The starting design is a helical minibinder of 87 residues, set against a VapC family toxin from a type II toxin-antitoxin system of Nitrobacteraceae.

Target: MKPALSGSVLYLDSNIFIYAVQKSHQWAEVAEGLLAAIEEGRVRAVASELVLAEVLAKPFADRNAAHIEQYQRLLSSGAGFSMAGVSREVLLLAAQLRGNKGLKLFDAIHVATAQLASRDYFLTQDERLGRALADQPKWLKLSEIM

Starting design: MKTFEELAKKISKEDFQSFMQSVRASEKAKGKEGSKAGKIAAEGLDDLSPEDRAQAFFKGLAAALEDDDDDDLKAKALPMILKLLNQ

Here is the predicted structure of the unmutated complex.
Amino acid sequence: MKPALSGSVLYLDSNIFIYAVQKSHQWAEVAEGLLAAIEEGRVRAVASELVLAEVLAKPFADRNAAHIEQYQRLLSSGAGFSMAGVSREVLLLAAQLRGNKGLKLFDAIHVATAQLASRDYFLTQDERLGRALADQPKWLKLSEIM
Amino acid sequence: MKTFEELAKKISKEDFQSFMQSVRASEKAKGKEGSKAGKIAAEGLDDLSPEDRAQAFFKGLAAALEDDDDDDLKAKALPMILKLLNQ
Repeated sequence: MKPALSGSVLYLDSNIFIYAVQKSHQWAEVAEGLLAAIEEGRVRAVASELVLAEVLAKPFADRNAAHIEQYQRLLSSGAGFSMAGVSREVLLLAAQLRGNKGLKLFDAIHVATAQLASRDYFLTQDERLGRALADQPKWLKLSEIM
Repeated sequence: MKTFEELAKKISKEDFQSFMQSVRASEKAKGKEGSKAGKIAAEGLDDLSPEDRAQAFFKGLAAALEDDDDDDLKAKALPMILKLLNQ
């Protein structure tokens, strides 16, 4: 884990959790290592409660009990990790971000949550979203965590 | 799956029907009328058990999330999502 992350708060969108559960994905091992570091308290992270809807819809639709259980465990608040609600303030800021930056709705909610809850890094492999952050928060890729 | 799935079963029939009609409309516009979510939306939703309604809801939500460009359907899903999250 790079030293710059040990005192930082990361914002995680839904993809990090999906990578950790989908073991065949190229980022699965990096995602699992990051989530382990967060669980152990070495890295602090925030995710939106919106992630619950984003990751659980398909396993519920597919009746995949193993994935449901894995996501629910990963998305529990604990040492170093907290879930941020989709508050009125988040929704109002998301509306501004949609108008000002042209963000899709769920991306705007994630960016708004990150701006209100975490300031250090927004972790995403999505190049279009990462560039749209304009350093608010700073963009971090999974390739940079190794 | 005690919280999220159980809450989906408690969504009013009216809210559920409104959302599923939006899923059907979106799938029709995309030529996906034969999907399981679309088939459920075309049937009498009042006849579904709570478990079948929850399943249909999650299939519709998964369909909404699969199409990254269907921002309108995601906007229609958002109030339901917030209700499930107790917002």

None of these binders has been made or tested; structures and outcomes alike are computed.

The binder rests mainly on helices 4 and 5, with help from helix 1. Its F4, F58 and A62 cover a nonpolar stretch of the target around A57, F60 and A61, while its L78, I81 and L85 lie against the target's L105, A53 and L52, respectively. Its D69 and D71 form salt bridges with target K104 and R98. From here on, residues are the binder's unless marked as the target's. Each variant is compared with the reference, the best design so far.

We begin with Q55L and L78W. Q55 hydrogen-bonds to target R63 and the backbone of target A61, and L78 packs against target L105 and I109. Per the model, the pair probably impairs recognition of the target. L55 cannot make those hydrogen bonds, and although W78 reaches target V86 and L91, nearby L82 and L85 lose contacts. Lost polar bonding or crowding could be responsible.

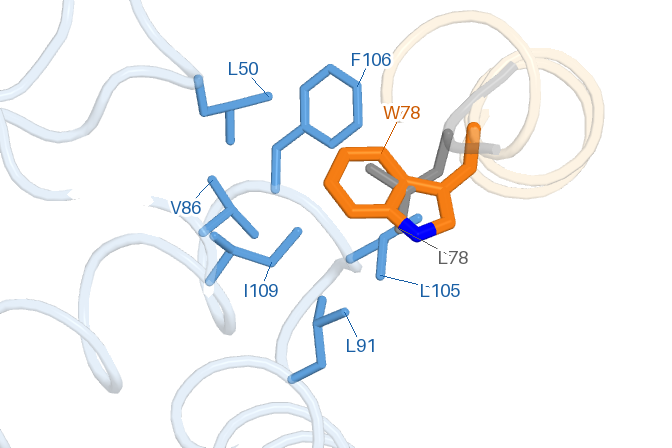
L78W near target V86, L91, L105 and I109, with the old side chain gray, the new one orange and target residues blue. Each close-up shows one of several predicted models, with close polar atoms joined by dashes; only those that persist from model to model count as bonds in the text.

Next come K2L, at a position with no steady contact, and I81F, where isoleucine touches only target A53. Owing to these mutations, the complex is predicted to strengthen. The pose shifts: F81 spreads across target A53, L56, A57 and F60, the L2 backbone hydrogen-bonds to target Q72, and E5 pairs with target R63. The ring plausibly fills a nonpolar space that isoleucine left open, though K2L may contribute. This variant becomes the reference.

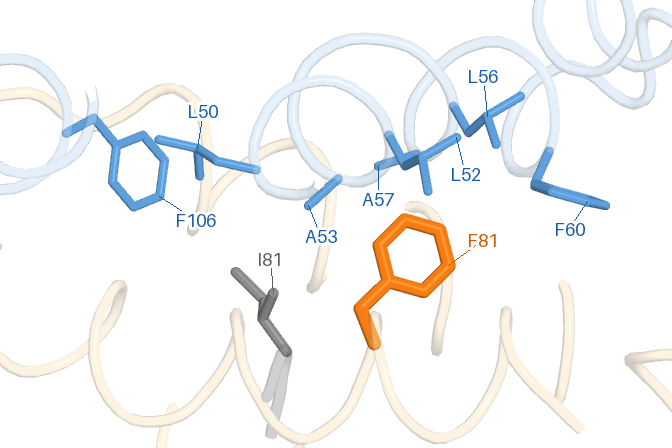
I81F beside target A53, L56, A57 and F60.

Q17E alters a residue away from the interface, and K74M replaces a lysine lying against target F106. Here's my read on the prediction: probably a loss in affinity. E17 makes no steady contact and M74 still touches target F106, but F81 slips off target L56 and A57. Lysine may offer something beyond its greasy stem, perhaps its charge. Neither mutation is kept.

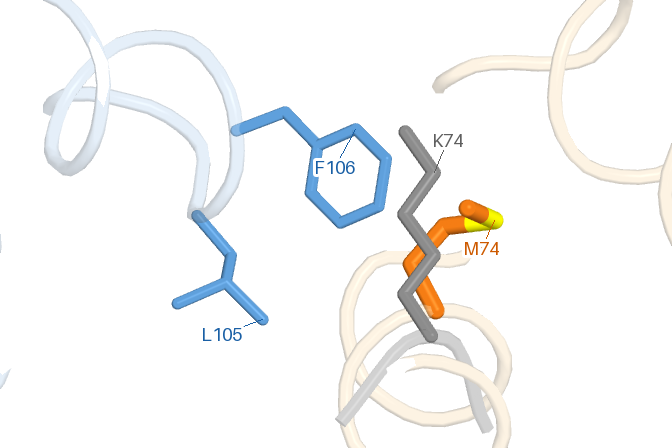
K74M with target L105 and F106.

L2M, F4T and L78D change the residue bonded to target Q72, the ring on target F60 and R63, and the leucine now resting on target L50 and F106. Per the model, they probably impair recognition severely. No reliable pose emerges, so there are no new contacts to read. Burying a carboxylate among nonpolar side chains is costly, which makes L78D a suspect, alongside the loss of the F4 ring.

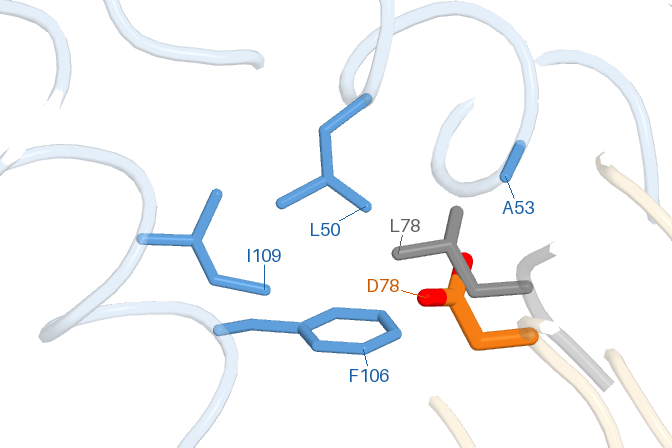
L78D with target L50, A53, F106 and I109.

Now take F4M, L65I and L82F. F4 lies on target F60 and R63, L65 on target A53 and F106, and L82 on target V86. Owing to the trio, the complex is expected to weaken. I65 and F82 each broaden their contacts, but M4 lets go of target R63, as does E5. Extra contacts need not mean a better fit.

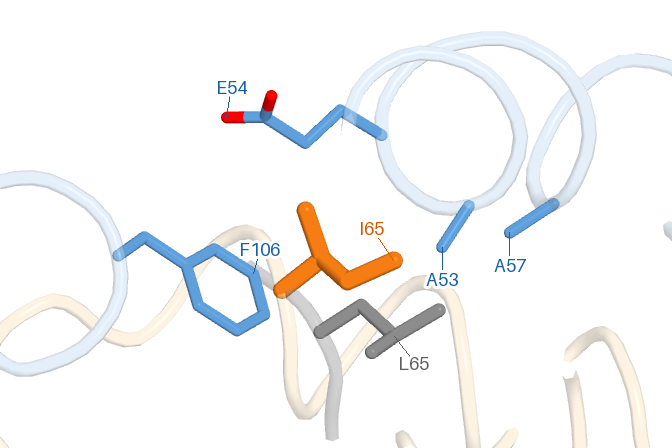
L65I among target A53, E54, A57 and F106.

F4M returns with D69S, which changes a loop residue that only grazes target K104. My read on this pair is a probable loss in predicted affinity. S69 is just as marginal, while M4 again keeps target F60 and gives up target R63. The repetition suggests that a flat ring suits this spot better than a flexible chain, although D69S also removes a charge.

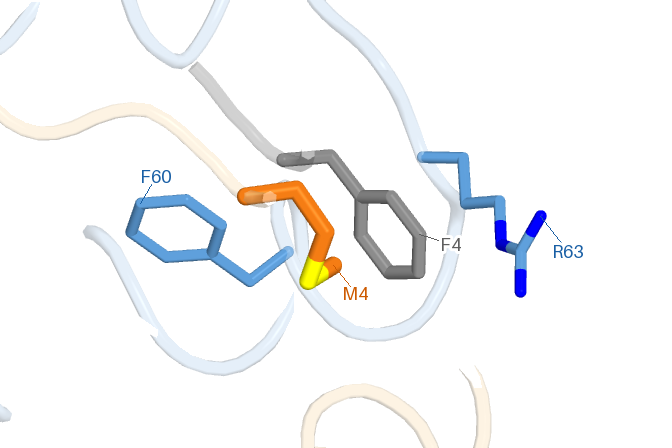
F4M against target F60 and R63.

D71W replaces an aspartate that pairs with target R98 and hydrogen-bonds to the backbone of target L105, and F81T replaces the ring spanning target A53 to F60. Per the model, recognition probably suffers badly. W71 touches the same partners without either polar bond, and T81 reaches only target A53. Two likely anchors vanish together, so the blame cannot be divided.

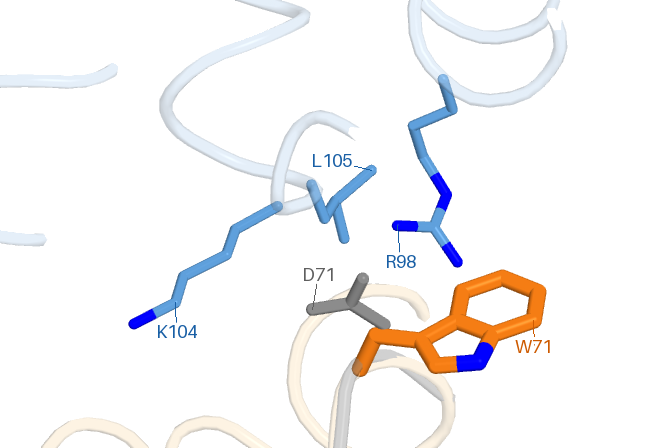
D71W beside target R98, K104 and L105.

In the next variant, L7Y and K74I alter residues touching target F60 and F106, respectively. Owing to these changes, the complex is predicted to weaken sharply. Both new side chains keep their partners, and small shifts elsewhere hardly explain so large a drop. Tyrosine may be too bulky, or branched, uncharged isoleucine may be a poor substitute for lysine.

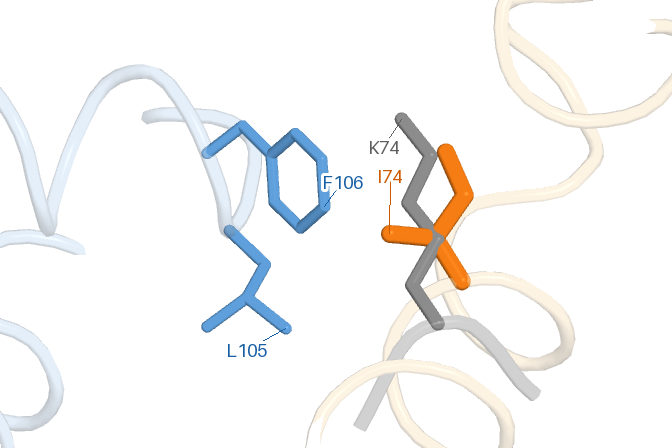
K74I with target L105 and F106.

F4L and E5Q change two neighbors of target R63, and L82Y changes the leucine on target V86. Here's my read: probably a loss in modelled affinity. L4 retains its partners and Y82 hydrogen-bonds to target E49, but Q5 loses the salt bridge. D52 picks up target R63 instead, evidently without making up for the combined changes.

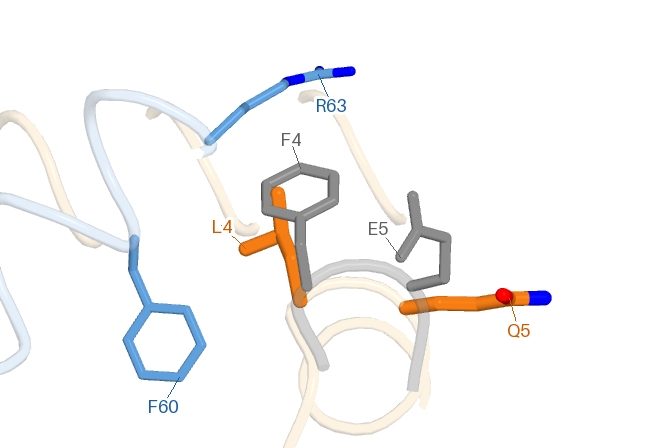
F4L and E5Q near target F60 and R63.

M1F, F4A and L85I follow. M1 touches target Q72 and R73, F4 covers target F60 and R63, and L85 meets target L52 and L56. Per the model, the set probably impairs recognition. F1 adds target E69, but A4 loses target R63, I85 loses target L56, and F81 withdraws from target A57 and F60. Thinner central packing probably outweighs anything gained at the terminus.

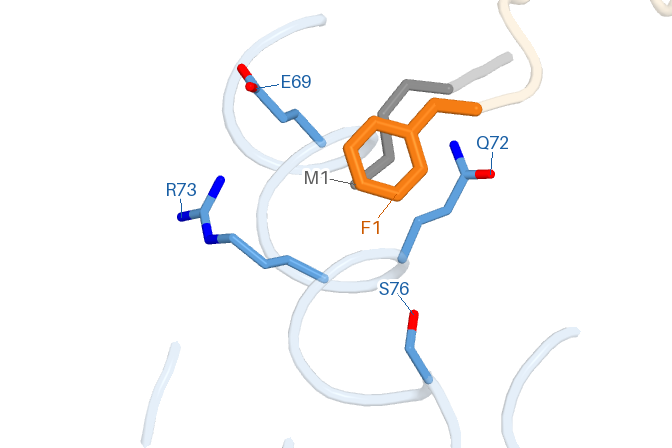
M1F beside target E69, Q72 and R73.

F58V shrinks a ring lying on target F60 and A61, while L61V and D68E alter residues that merely brush target A57 and K104. With these mutations, the complex is predicted to stay about as stable as before. V58 keeps both partners, V61 remains marginal, and the E68 backbone hydrogen-bonds to target K104. Position 58 apparently does not require a ring. The reference is unchanged.

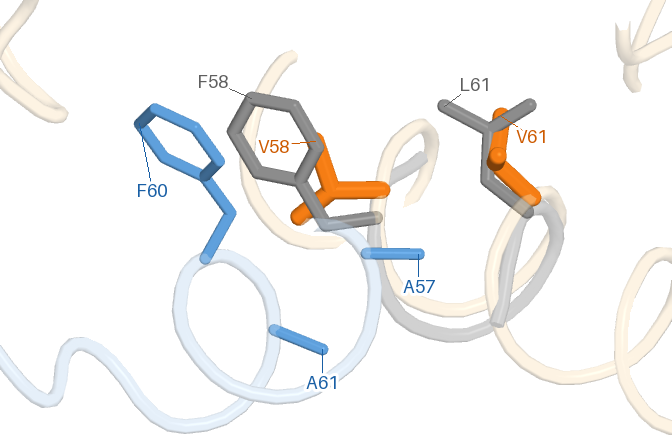
F58V and L61V with target A57, F60 and A61.

L2S, K74Q and F81I change the residues meeting target Q72, target F106 and the patch from target A53 to F60. My read is that predicted affinity probably falls. The pose moves, S2 scarcely reaches target Q72, and I81 touches only target A53 and F106. Q74 gains a hydrogen bond to the backbone of target F106, yet this does not rescue the variant. The result fits a need for the large ring at 81, without isolating it.

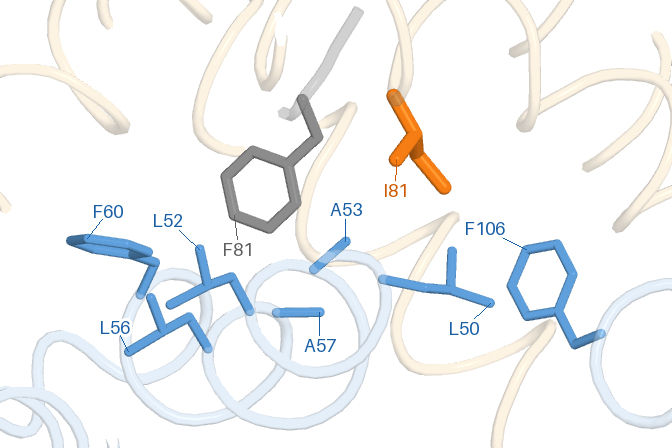
F81I with target A53, L56, A57, F60 and F106.

F58W enlarges the ring on target F60 and A61, and L78N replaces the leucine on target L50 and F106. Per the model, recognition is probably impaired drastically. The binder finds no dependable placement. As with aspartate, a polar group at 78 may be stranded in a greasy site, and tryptophan may also overfill position 58.

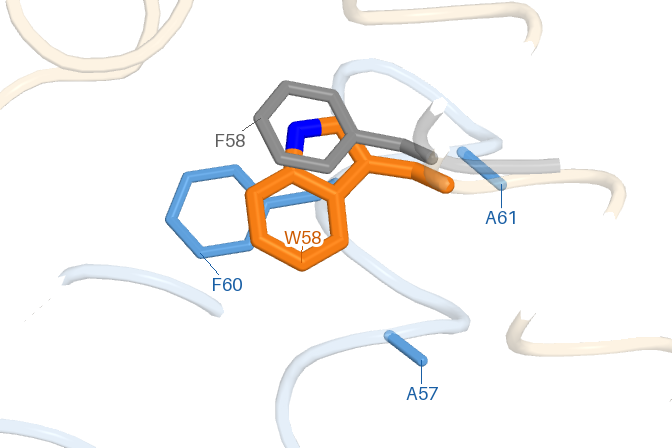
F58W near target A57, F60 and A61.

F58M revisits that same ring, together with L65R, where leucine rests on target A53 and F106. After these mutations, the complex is expected to hold much as before. M58 keeps its partners and adds target A57, while R65 hydrogen-bonds to target S14 and pairs with target E54. Polar bonds seem to offset lost packing here, but the reference stands.

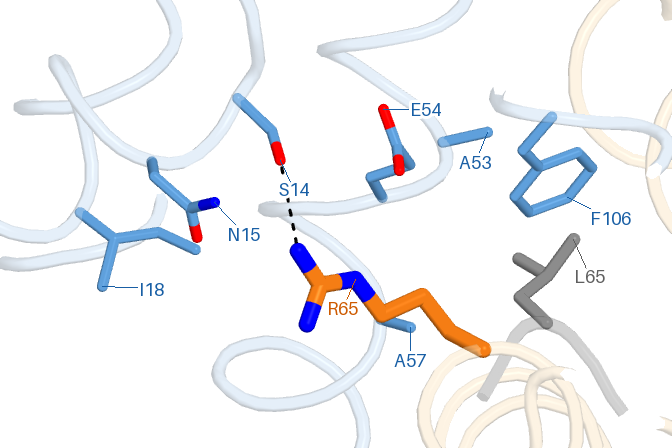
L65R among target S14, A53, E54 and F106.

L2Q, A62D and K74W change residues contacting target Q72, A57 and F106, respectively. Here's my read on the model's result: probably a large loss in affinity. Q2 keeps the backbone hydrogen bond, which needs no particular side chain. D62 presses a charge against target A57, though it also touches target K58, and W74 stays on target F106 while L78 leaves it. A partly buried charge and a crowding ring are both plausible causes.

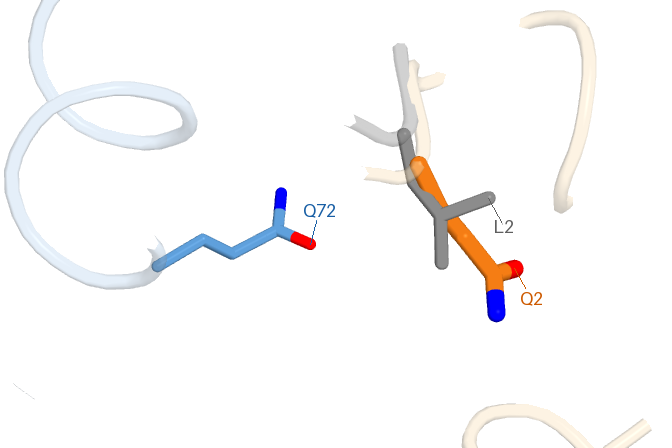
L2Q next to target Q72.

E5D shortens the acid paired with target R63, and F58Y adds a hydroxyl to the ring on target F60 and A61. Per the model, these probably impair recognition greatly. D5 no longer holds the arginine, while Y58 keeps the old contacts. The hydroxyl may be poorly accommodated, but the contacts alone do not account for the size of the loss.

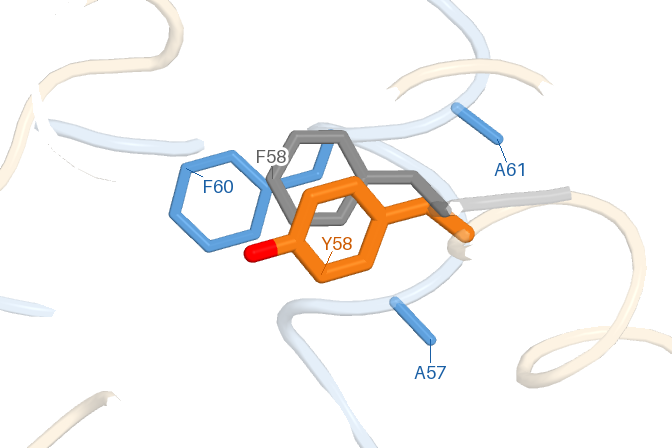
F58Y with target A57, F60 and A61.

Q17E and D68E reappear, one away from the target and one grazing its K104, alongside Q55D. Q55 hydrogen-bonds to the backbone of target A61 and touches target R63. With this combination, the complex is predicted to hold about as well as before. E17 and E68 remain peripheral, and D55 takes over the salt bridge to target R63 from E5, suggesting that the arginine accepts more than one partner. Since Q17E is tolerated here, K74M looks the likelier cause of the earlier loss. The reference stays.

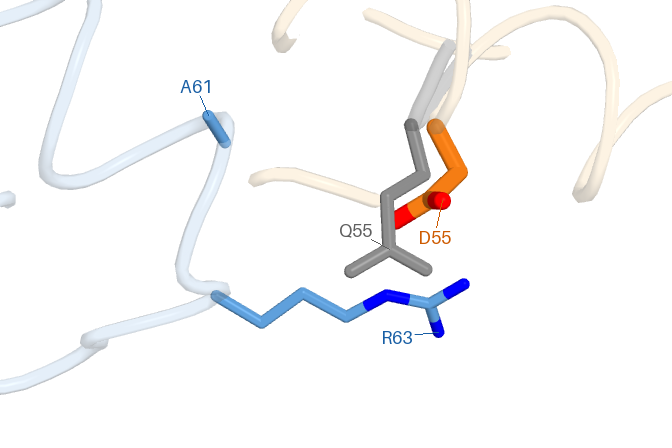
Q55D beside target A61 and R63.

G44D changes a residue with no steady contact, while L61I and A75L change residues that only skim target A57 and L105. My read on these is a probable gain in predicted affinity. D44 and I61 still make little or no contact, but L75 now packs against target L105. K74 joins it there and D68 pairs with target K104, although D71 loses its hydrogen bond to the target backbone. Filling the gap beside target L105 is the most visible explanation, but the mutations are not separated. All three are carried into the new reference.

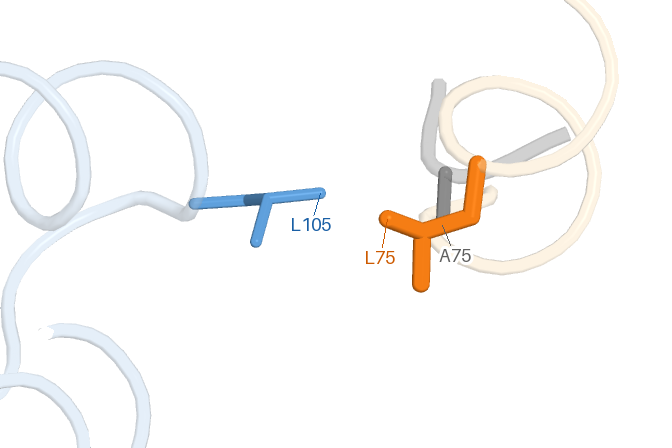
A75L against target L105.

L7M, K59R and L78I are conservative swaps at residues touching target F60, A61 and L50, respectively. Per the model, they probably leave recognition intact. Each keeps its partner, and I78 also reaches target F106, consistent with a site that accepts a medium aliphatic side chain. With no clear gain, the reference is retained.

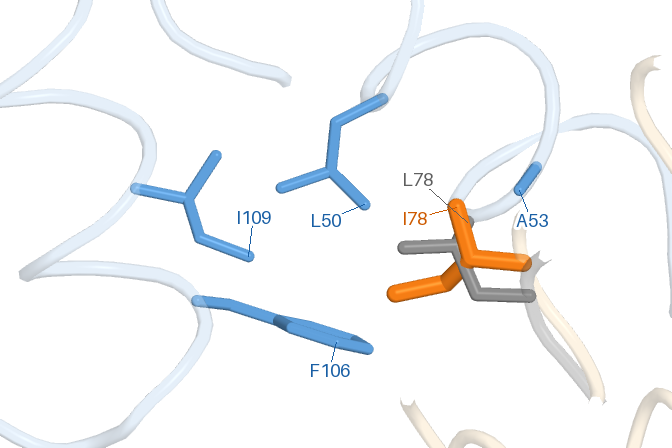
L78I with target L50, A53, F106 and I109.

The best design overall carries K2L, G44D, L61I, A75L and I81F. It is predicted to bind better than the start, with a confidently modelled interface.

Final design: MLTFEELAKKISKEDFQSFMQSVRASEKAKGKEGSKAGKIAAEDLDDLSPEDRAQAFFKGIAAALEDDDDDDLKLKALPMFLKLLNQ

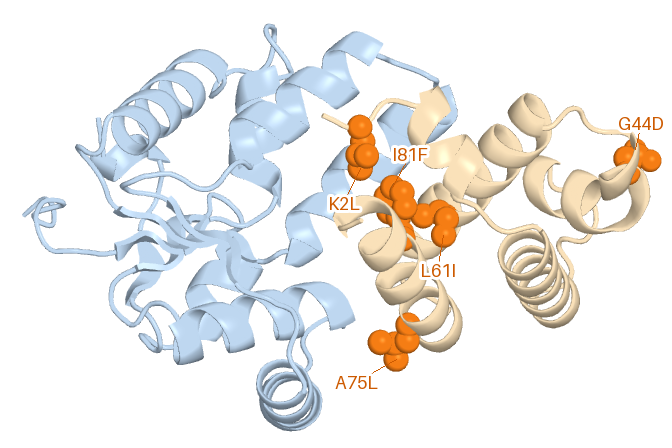
The whole final complex, with the target pale blue, the binder pale orange and side chains that differ from the start as orange spheres.

What this target wants must be inferred from mutations made in groups, but the predictions favor close nonpolar packing bordered by charge pairs. They favor phenylalanine at 81 over target A53, L56, A57 and F60, and at 4 against target F60 and R63. They also favor leucine at 75 beside target L105, leucine or isoleucine at 78 on target L50, and a small residue at 62 facing target A57. Position 58 accepts phenylalanine, valine or methionine, and 65 accepts leucine or arginine. Around this core, they favor lysine at 74 along target F106, aspartate at 71 for target R98, and acids within reach of target R63 and K104.

The predictions argue against polar residues or tryptophan at 78, smaller side chains at 4 or 81, tyrosine or tryptophan at 58, a charge at 62, and replacing K74, even when the substitute still touches the target.